The starting design is a 75-residue minibinder against the Rieske iron-sulfur subunit of the cytochrome bc1 complex from Streptomyces chumphonensis.

Target: MTRDEQRHPRRRTALRGAAAGAALAAGGSALSGCGRPGETATPPPSTPTAPVELGAADEVPVGGAHAFRDAKVVVSQPEPGRYRAFSAVCTHEGCAMFALRESAIVCSCHGSSFDTTTGEVLTGPAREPLPEIPVRVEGDGLVAG

Starting design: QDMYMFREDEKGDWSVYNFSAMRKVLEKRSPELLKEFKEMEKRYEKYLESGNYSEEEEKKFFKEYEEINKKLRAQ

Modelled complex:
């Protein structure tokens, strides 16, 4: 038995359990995180209001996806040089998302998940798709917005 | 189902690599790279089936995947 087998939850192979633990931690604290009606503040922006430099375009795998945590944008590259970007702000309660699981980005607040290529809801409680954000290549980098 | 490889970079940003999606791209774009990719895909599948996880082996597969990616970008 190797030590690597004892650390499988962090492996980057088809380890389905690696992200599942985050979804199960949403017990009582998730309820306290839900939006309260008395909050009249403007919802957090779900999309950039001005162009944002994300990072290197080659960080997005061909046929895969990359979550740019700081910008709150997830980008997929379904064809070489063709990028699709979506807000990584969950449409349920505005939680930022950064965990990827197979073809999805997953919200740790209440377990919503969204397809990284289309932005469609895969698992509720969210009911609206992620907003698509215009994205382009400038030099070696990606710019969203 | 599809086979996936996941990587977290030093900033904590996640990437996912979808083998099936990449194979479909290569089928359209490069028969030469597709052949190389299918050989790697077979070895990765056997690696997963072995149950003998190794960070060193995962880094090698990641580097090999990225080399195919680079060759594709250069076309």
């Amino acid at each position: 038995m190797t030590r690597d087998e004892q650390r499988h939850p962090r492996r980057r192979t088809a380890l389905r359990g690696a992200a599942a633990g985050a979804a199960l931690a949403a017990g009582g604290s998730a309820l306290s995180g839900c939006g309260r009606p008395g909050e009249t503040a403007t919802p957090p922006p779900s999309t950039p209001t001005a162009p944002v430099e994300l990072g290197a375009a080659d960080e997005v795998p061909v046929g895969g996806a990359h979550a740019f945590r700081d910008a709150k944008v997830v980008v997929s590259q379904p064809e070489p040089g063709r990028y699709r970007a979506f807000s990584a702000v969950c449409t349920h309660e505005g939680c930022a998302m950064f965990a990827l699981r197979e073809s999805a980005i997953v919200c740790s607040c209440h377990g919503s998940s969204f397809d990284t290529t289309t932005g469609e809801v895969l698992t509720g409680p969210a009911r609206e798709p992620l907003p698509e954000i215009p994205v382009r290549v400038e030099g070696d980098g990606l710019v969203a917005g | 189902q599809d086979m996936y490889m996941f990587r977290e970079d030093e900033k904590g940003d996640w990437s996912v690599y979808n083998f099936s999606a990449m194979r479909k791209v290569l089928e359209k774009r490069s028969p030469e790279l597709l052949k190389e990719f299918k050989e790697m895909e077979k070895r990765y599948e056997k690696y997963l089936e072995s149950g003998n996880y190794s960070e060193e082996e995962e880094k090698k597969f990641f580097k090999e995947y990225e080399e195919i990616n680079k060759k594709l970008r250069a076309q």

The binder's second strand pairs with the target strand at A65 and A67, its first strand lies against target R101 and E102, and its first and third helices cover target V62 and P80. All structures and binding effects here are model predictions, and experiments might show otherwise.

The first step combines D13Y and S54K. D13, on the second strand, touches target H66 and A67 and hydrogen-bonds to the R69 backbone, while S54 is a loop residue without lasting contact. Predicted affinity is far lower, and both are discarded. The tyrosine trades the backbone bond for one to target D70, and K54 finds no partner. The ring may be too bulky here, though its effect is not isolated.

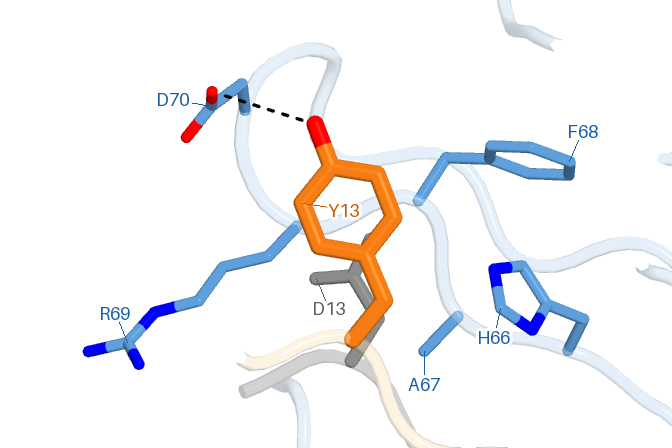
D13Y near target H66, R69 and D70, with the old side chain gray, the new one orange and target residues blue. Dashes in these pictures mark polar contacts in a single prediction; a bond that most other predictions lack is treated as absent in the text.

W14A and S15T alter the pairing strand, where W14 touches target L100 and bonds to the A67 backbone, and S15 contacts target E59, P61 and H66. The pair outperforms the start in silico and becomes the running best. Alanine keeps the tryptophan's contacts, suggesting that the ring is dispensable. Threonine gives up E59 but, being beta-branched, may steady the strand. As the binder resettles, its N69 bonds to the target V62 backbone and its R73 pairs with target D58.

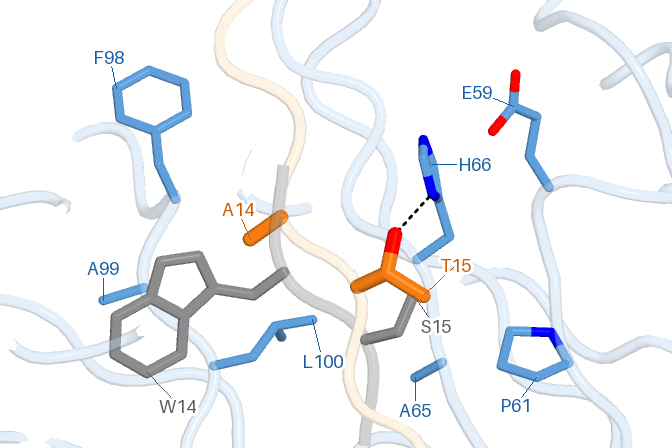
W14A and S15T beside target E59, P61, H66 and L100.

Next come Y4I and R29A. Y4, on the first strand, rests against target E102, and R29, on the first helix, against target P80. Computed binding goes down, so neither is kept. Isoleucine still reaches E102, but alanine falls short of P80. Either that loss or the missing aromatic ring could be responsible.

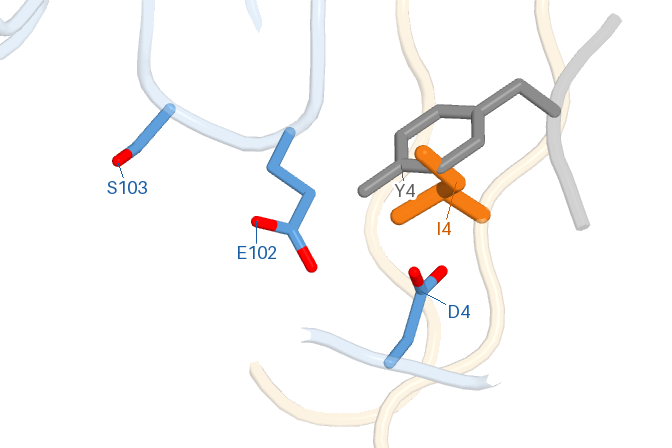
Y4I beside target E102 and S103.

Y4W, again at the E102 contact, is paired with V16P, whose valine bonds to the target A65 backbone and nestles against A65, L100 and E102. The variant is far inferior by the score and is dropped. No reliable binding arrangement emerges. Proline lacks the amide hydrogen used in strand pairing, making it the likelier cause, although the tryptophan may contribute.

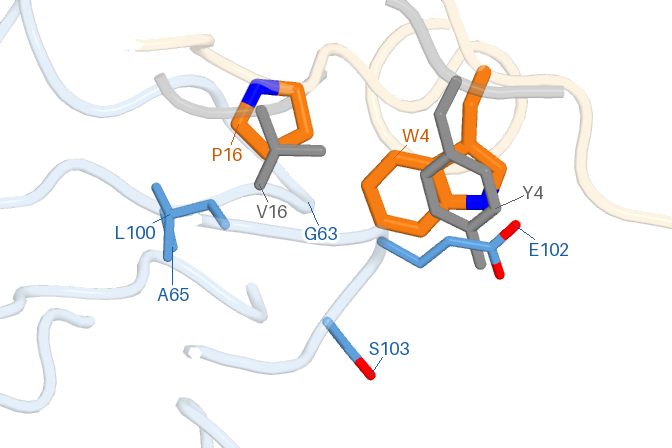
V16P and Y4W with target A65, L100 and E102.

K28H replaces a first-helix lysine that only grazes target E79 in the running best. Predicted affinity is essentially unchanged, and lysine stays. Histidine makes no lasting contact, so this peripheral interaction probably contributes little.

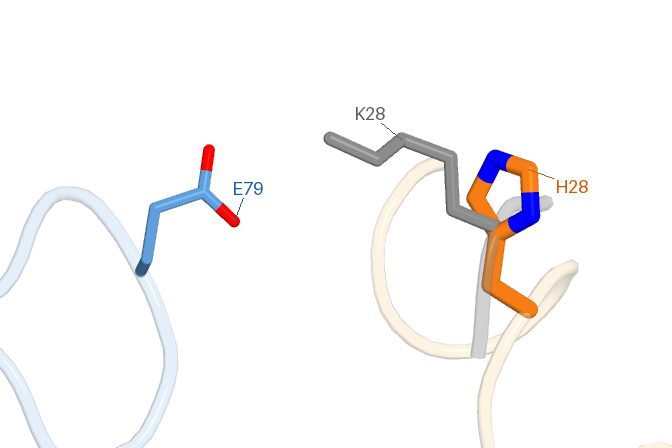
K28H near target E79.

D13Y returns, now with V16I. D13 bonds to target H66 and the R69 backbone, and V16 sits against target A65, L100 and E102. The pair underperforms the running best in silico and is set aside. Isoleucine preserves the valine's contacts, whereas tyrosine loses both hydrogen bonds and turns to target D70. Suspicion again falls on the tyrosine, without proof.

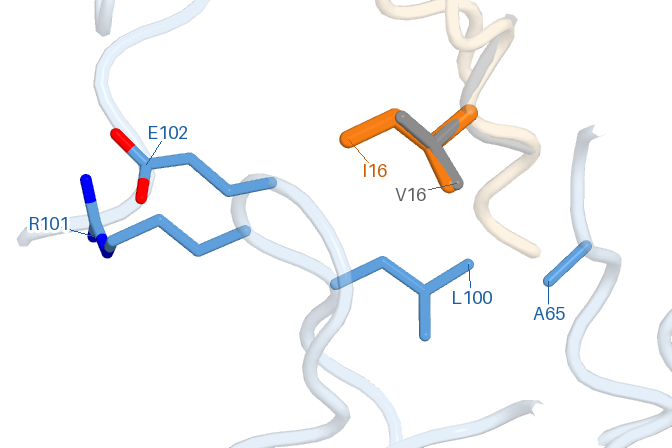
V16I among target A65, L100 and E102.

D13N alone changes the same aspartate, which lies along target H66 to R69. Computed binding holds level, and D13 is retained. Asparagine keeps the bond to the R69 backbone but only touches H66, suggesting that the negative charge is not essential.

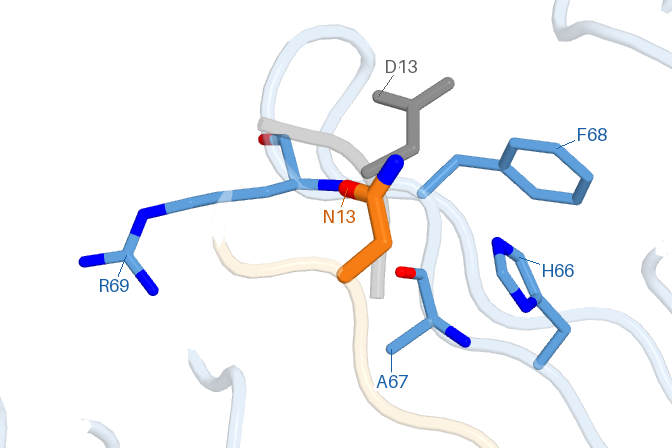
D13N beside target H66, A67, F68 and R69.

E45R reverses a charge on the second helix, at a position with no persistent target contact. The variant is comparable by the score and is not adopted. Arginine also finds no partner, which probably explains the indifference.

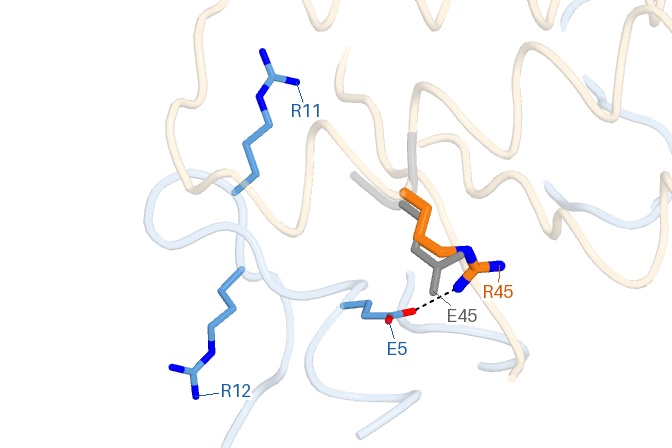
E45R with target E5, R11 and R12.

The following step joins F6E, on the first strand, with Y17F, on the second. F6 leans on target R101 and Y17 on target P61. Predicted affinity is higher, making this the running best. The glutamate only brushes the target, while phenylalanine keeps the ring against P61, a pairing that needs no hydroxyl. Binder Y4 now reaches R101 and binder N18 meets target E102, though the salt bridge from binder R73 lapses. The gain may come from this repositioning and cannot be assigned to either substitution.

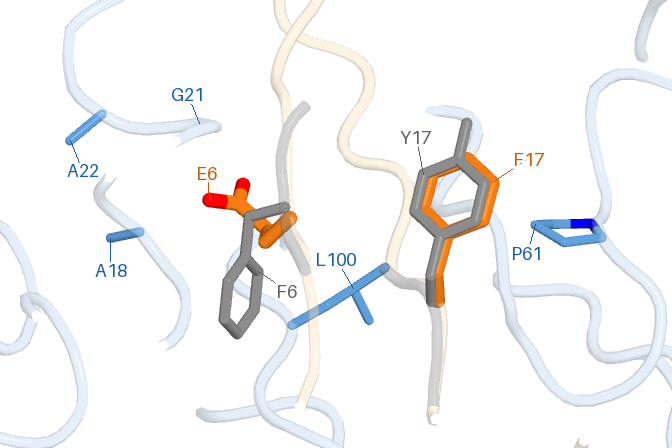
F6E and Y17F near target A22, P61 and L100, with the old binder overlaid on the new pose.

A21N enlarges a first-helix residue lying against target G63. Computed binding barely moves, so alanine remains. Asparagine adds a hydrogen bond to the G63 backbone, and binder N18 exchanges target E102 for S103. The new bonds may merely repay the cost of displacing water from polar groups.

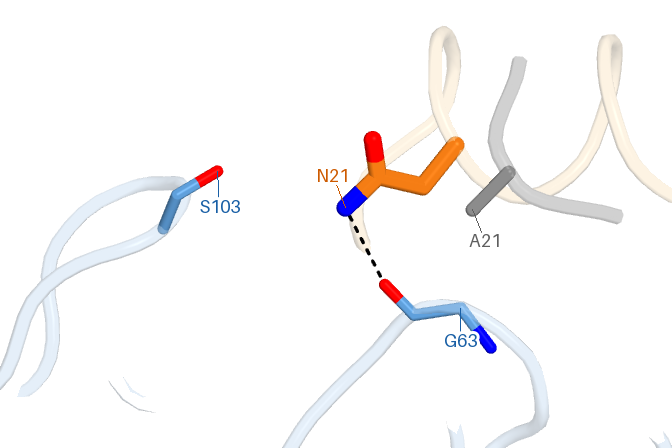
A21N beside target G63 and S103.

Y4G removes the side chain that now spans target R101 and E102. The design underperforms by a wide margin in silico, and tyrosine is kept. Glycine holds no contact with the target, and its flexibility may also loosen the first strand. This isolated substitution argues for a substantial side chain here.

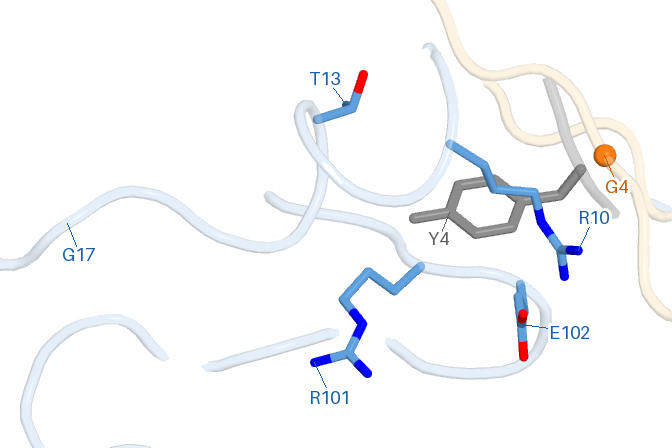
Y4G near target R101 and E102.

Q1D changes the free binder terminus, while M22H changes a first-helix residue resting on target V62. Predicted affinity is much lower, and both are rejected. D1 stays out of contact and histidine still touches V62, but binder N18 and N69 slip from target E102 and P61, respectively. A rigid polar ring plausibly suits valine less well than flexible, nonpolar methionine does.

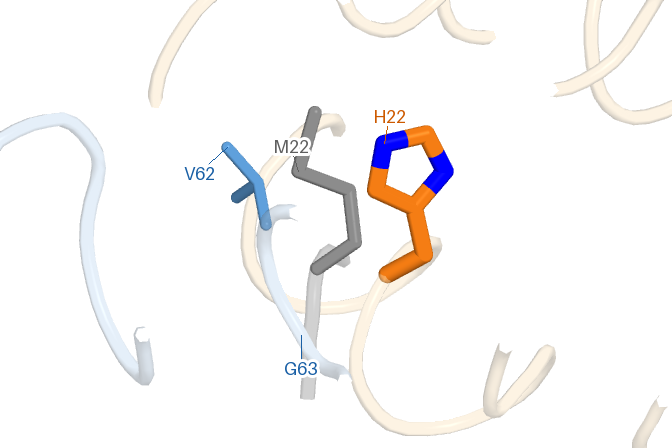
M22H against target V62 and G63.

D9E and K28R each preserve a charge. D9, on the first strand, has no stable partner, and K28 forms a salt bridge with target E79. The result is level by the score, leaving the running best in place. Glutamate just reaches target H66 and arginine maintains the bridge, so the interface chemistry hardly differs.

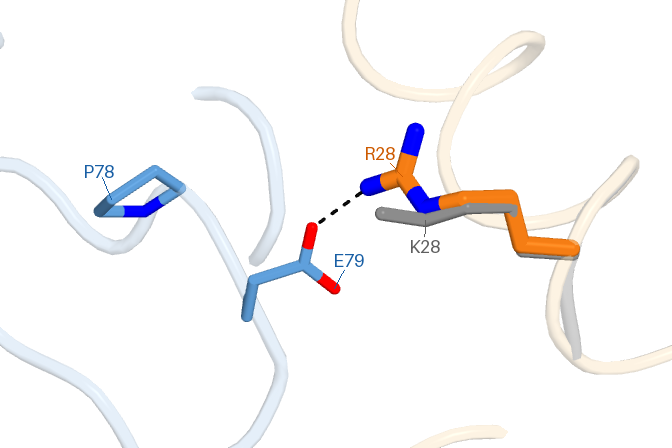
K28R near target P78 and E79, with the old binder overlaid on the new pose.

N69S shortens a third-helix residue that touches target P61 and V62 and bonds to the V62 backbone. Computed binding goes up, and this becomes the running best. Serine keeps that bond, while binder Y65 settles onto P61 and also bonds to the V62 backbone. The smaller side chain seems to make room for the tyrosine.

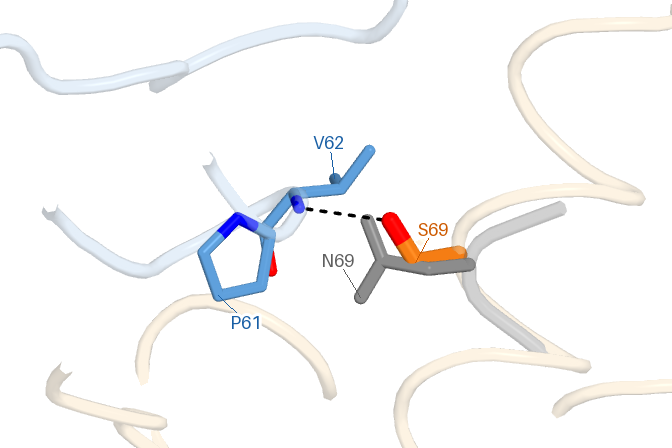
N69S beside target P61 and V62, with the old binder overlaid on the new pose.

D13Q is combined with K28R, changing the binder's contacts with target H66 to R69 and with target E79. Predicted affinity stays about the same, and neither is carried forward. Glutamine leaves H66 but keeps the bond to the R69 backbone, and arginine keeps the salt bridge. As with asparagine, retaining that backbone bond may be enough.

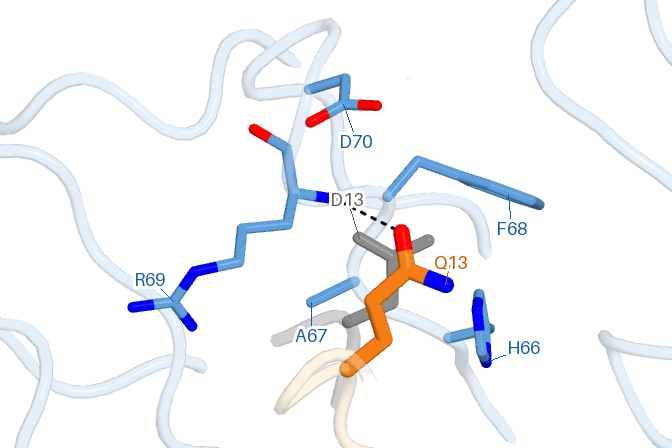
D13Q beside target H66, F68 and R69.

F17W enlarges the ring on target P61, and S54D adds a charge to a binder loop clear of the target. The pair is inferior by the score and is discarded. Tryptophan still meets P61 and aspartate touches nothing steadily, but binder L72 leaves target V62 and binder R73 loses its bridge to target D58. The larger ring may displace the third helix.

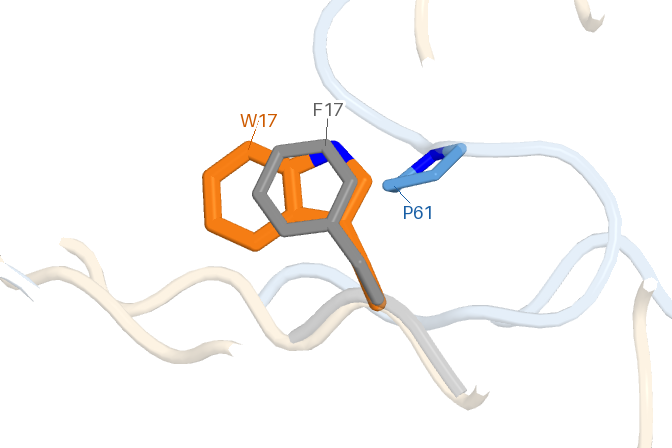
F17W against target P61.

The best design overall carries F6E, W14A, S15T, Y17F and N69S. It far outperforms the start in silico, and its interface is predicted with confidence.

Final design: QDMYMEREDEKGDATVFNFSAMRKVLEKRSPELLKEFKEMEKRYEKYLESGNYSEEEEKKFFKEYEEISKKLRAQ

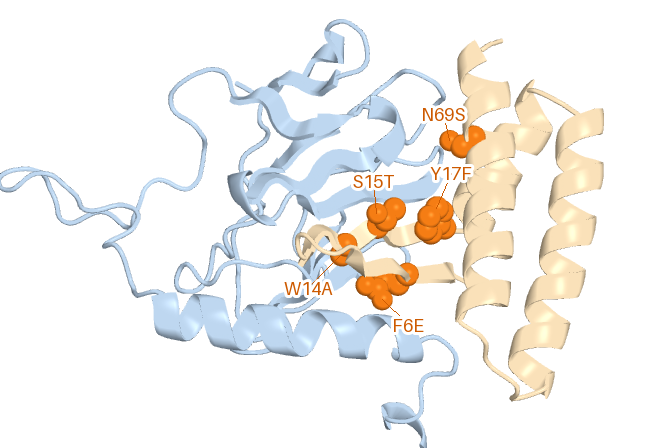
The final complex, with the target pale blue, the binder pale orange and the side chains that differ from the start as orange spheres.

The predictions favor a binder whose positions 14 and 16 pair with the backbone of target A67 and A65. Alanine suffices at 14, alongside threonine at 15 and valine at 16. Binder position 13 suits aspartate or an amide able to bond to the target R69 backbone, and position 4 suits a tyrosine across target R101 and E102. The target's P61, V62 and P80 patch is best covered by binder F17, M22, V25 and L72, with a small hydrogen-bonding residue at 69 leaving room for binder Y65. The charge changes at binder 28 and 45 matter little.

The clearest thing to avoid is glycine at binder position 4. Proline at 16, tyrosine at 13, tryptophan at 17, histidine at 22 and alanine at 29 also appear in designs with lower predicted affinity, though always alongside another substitution.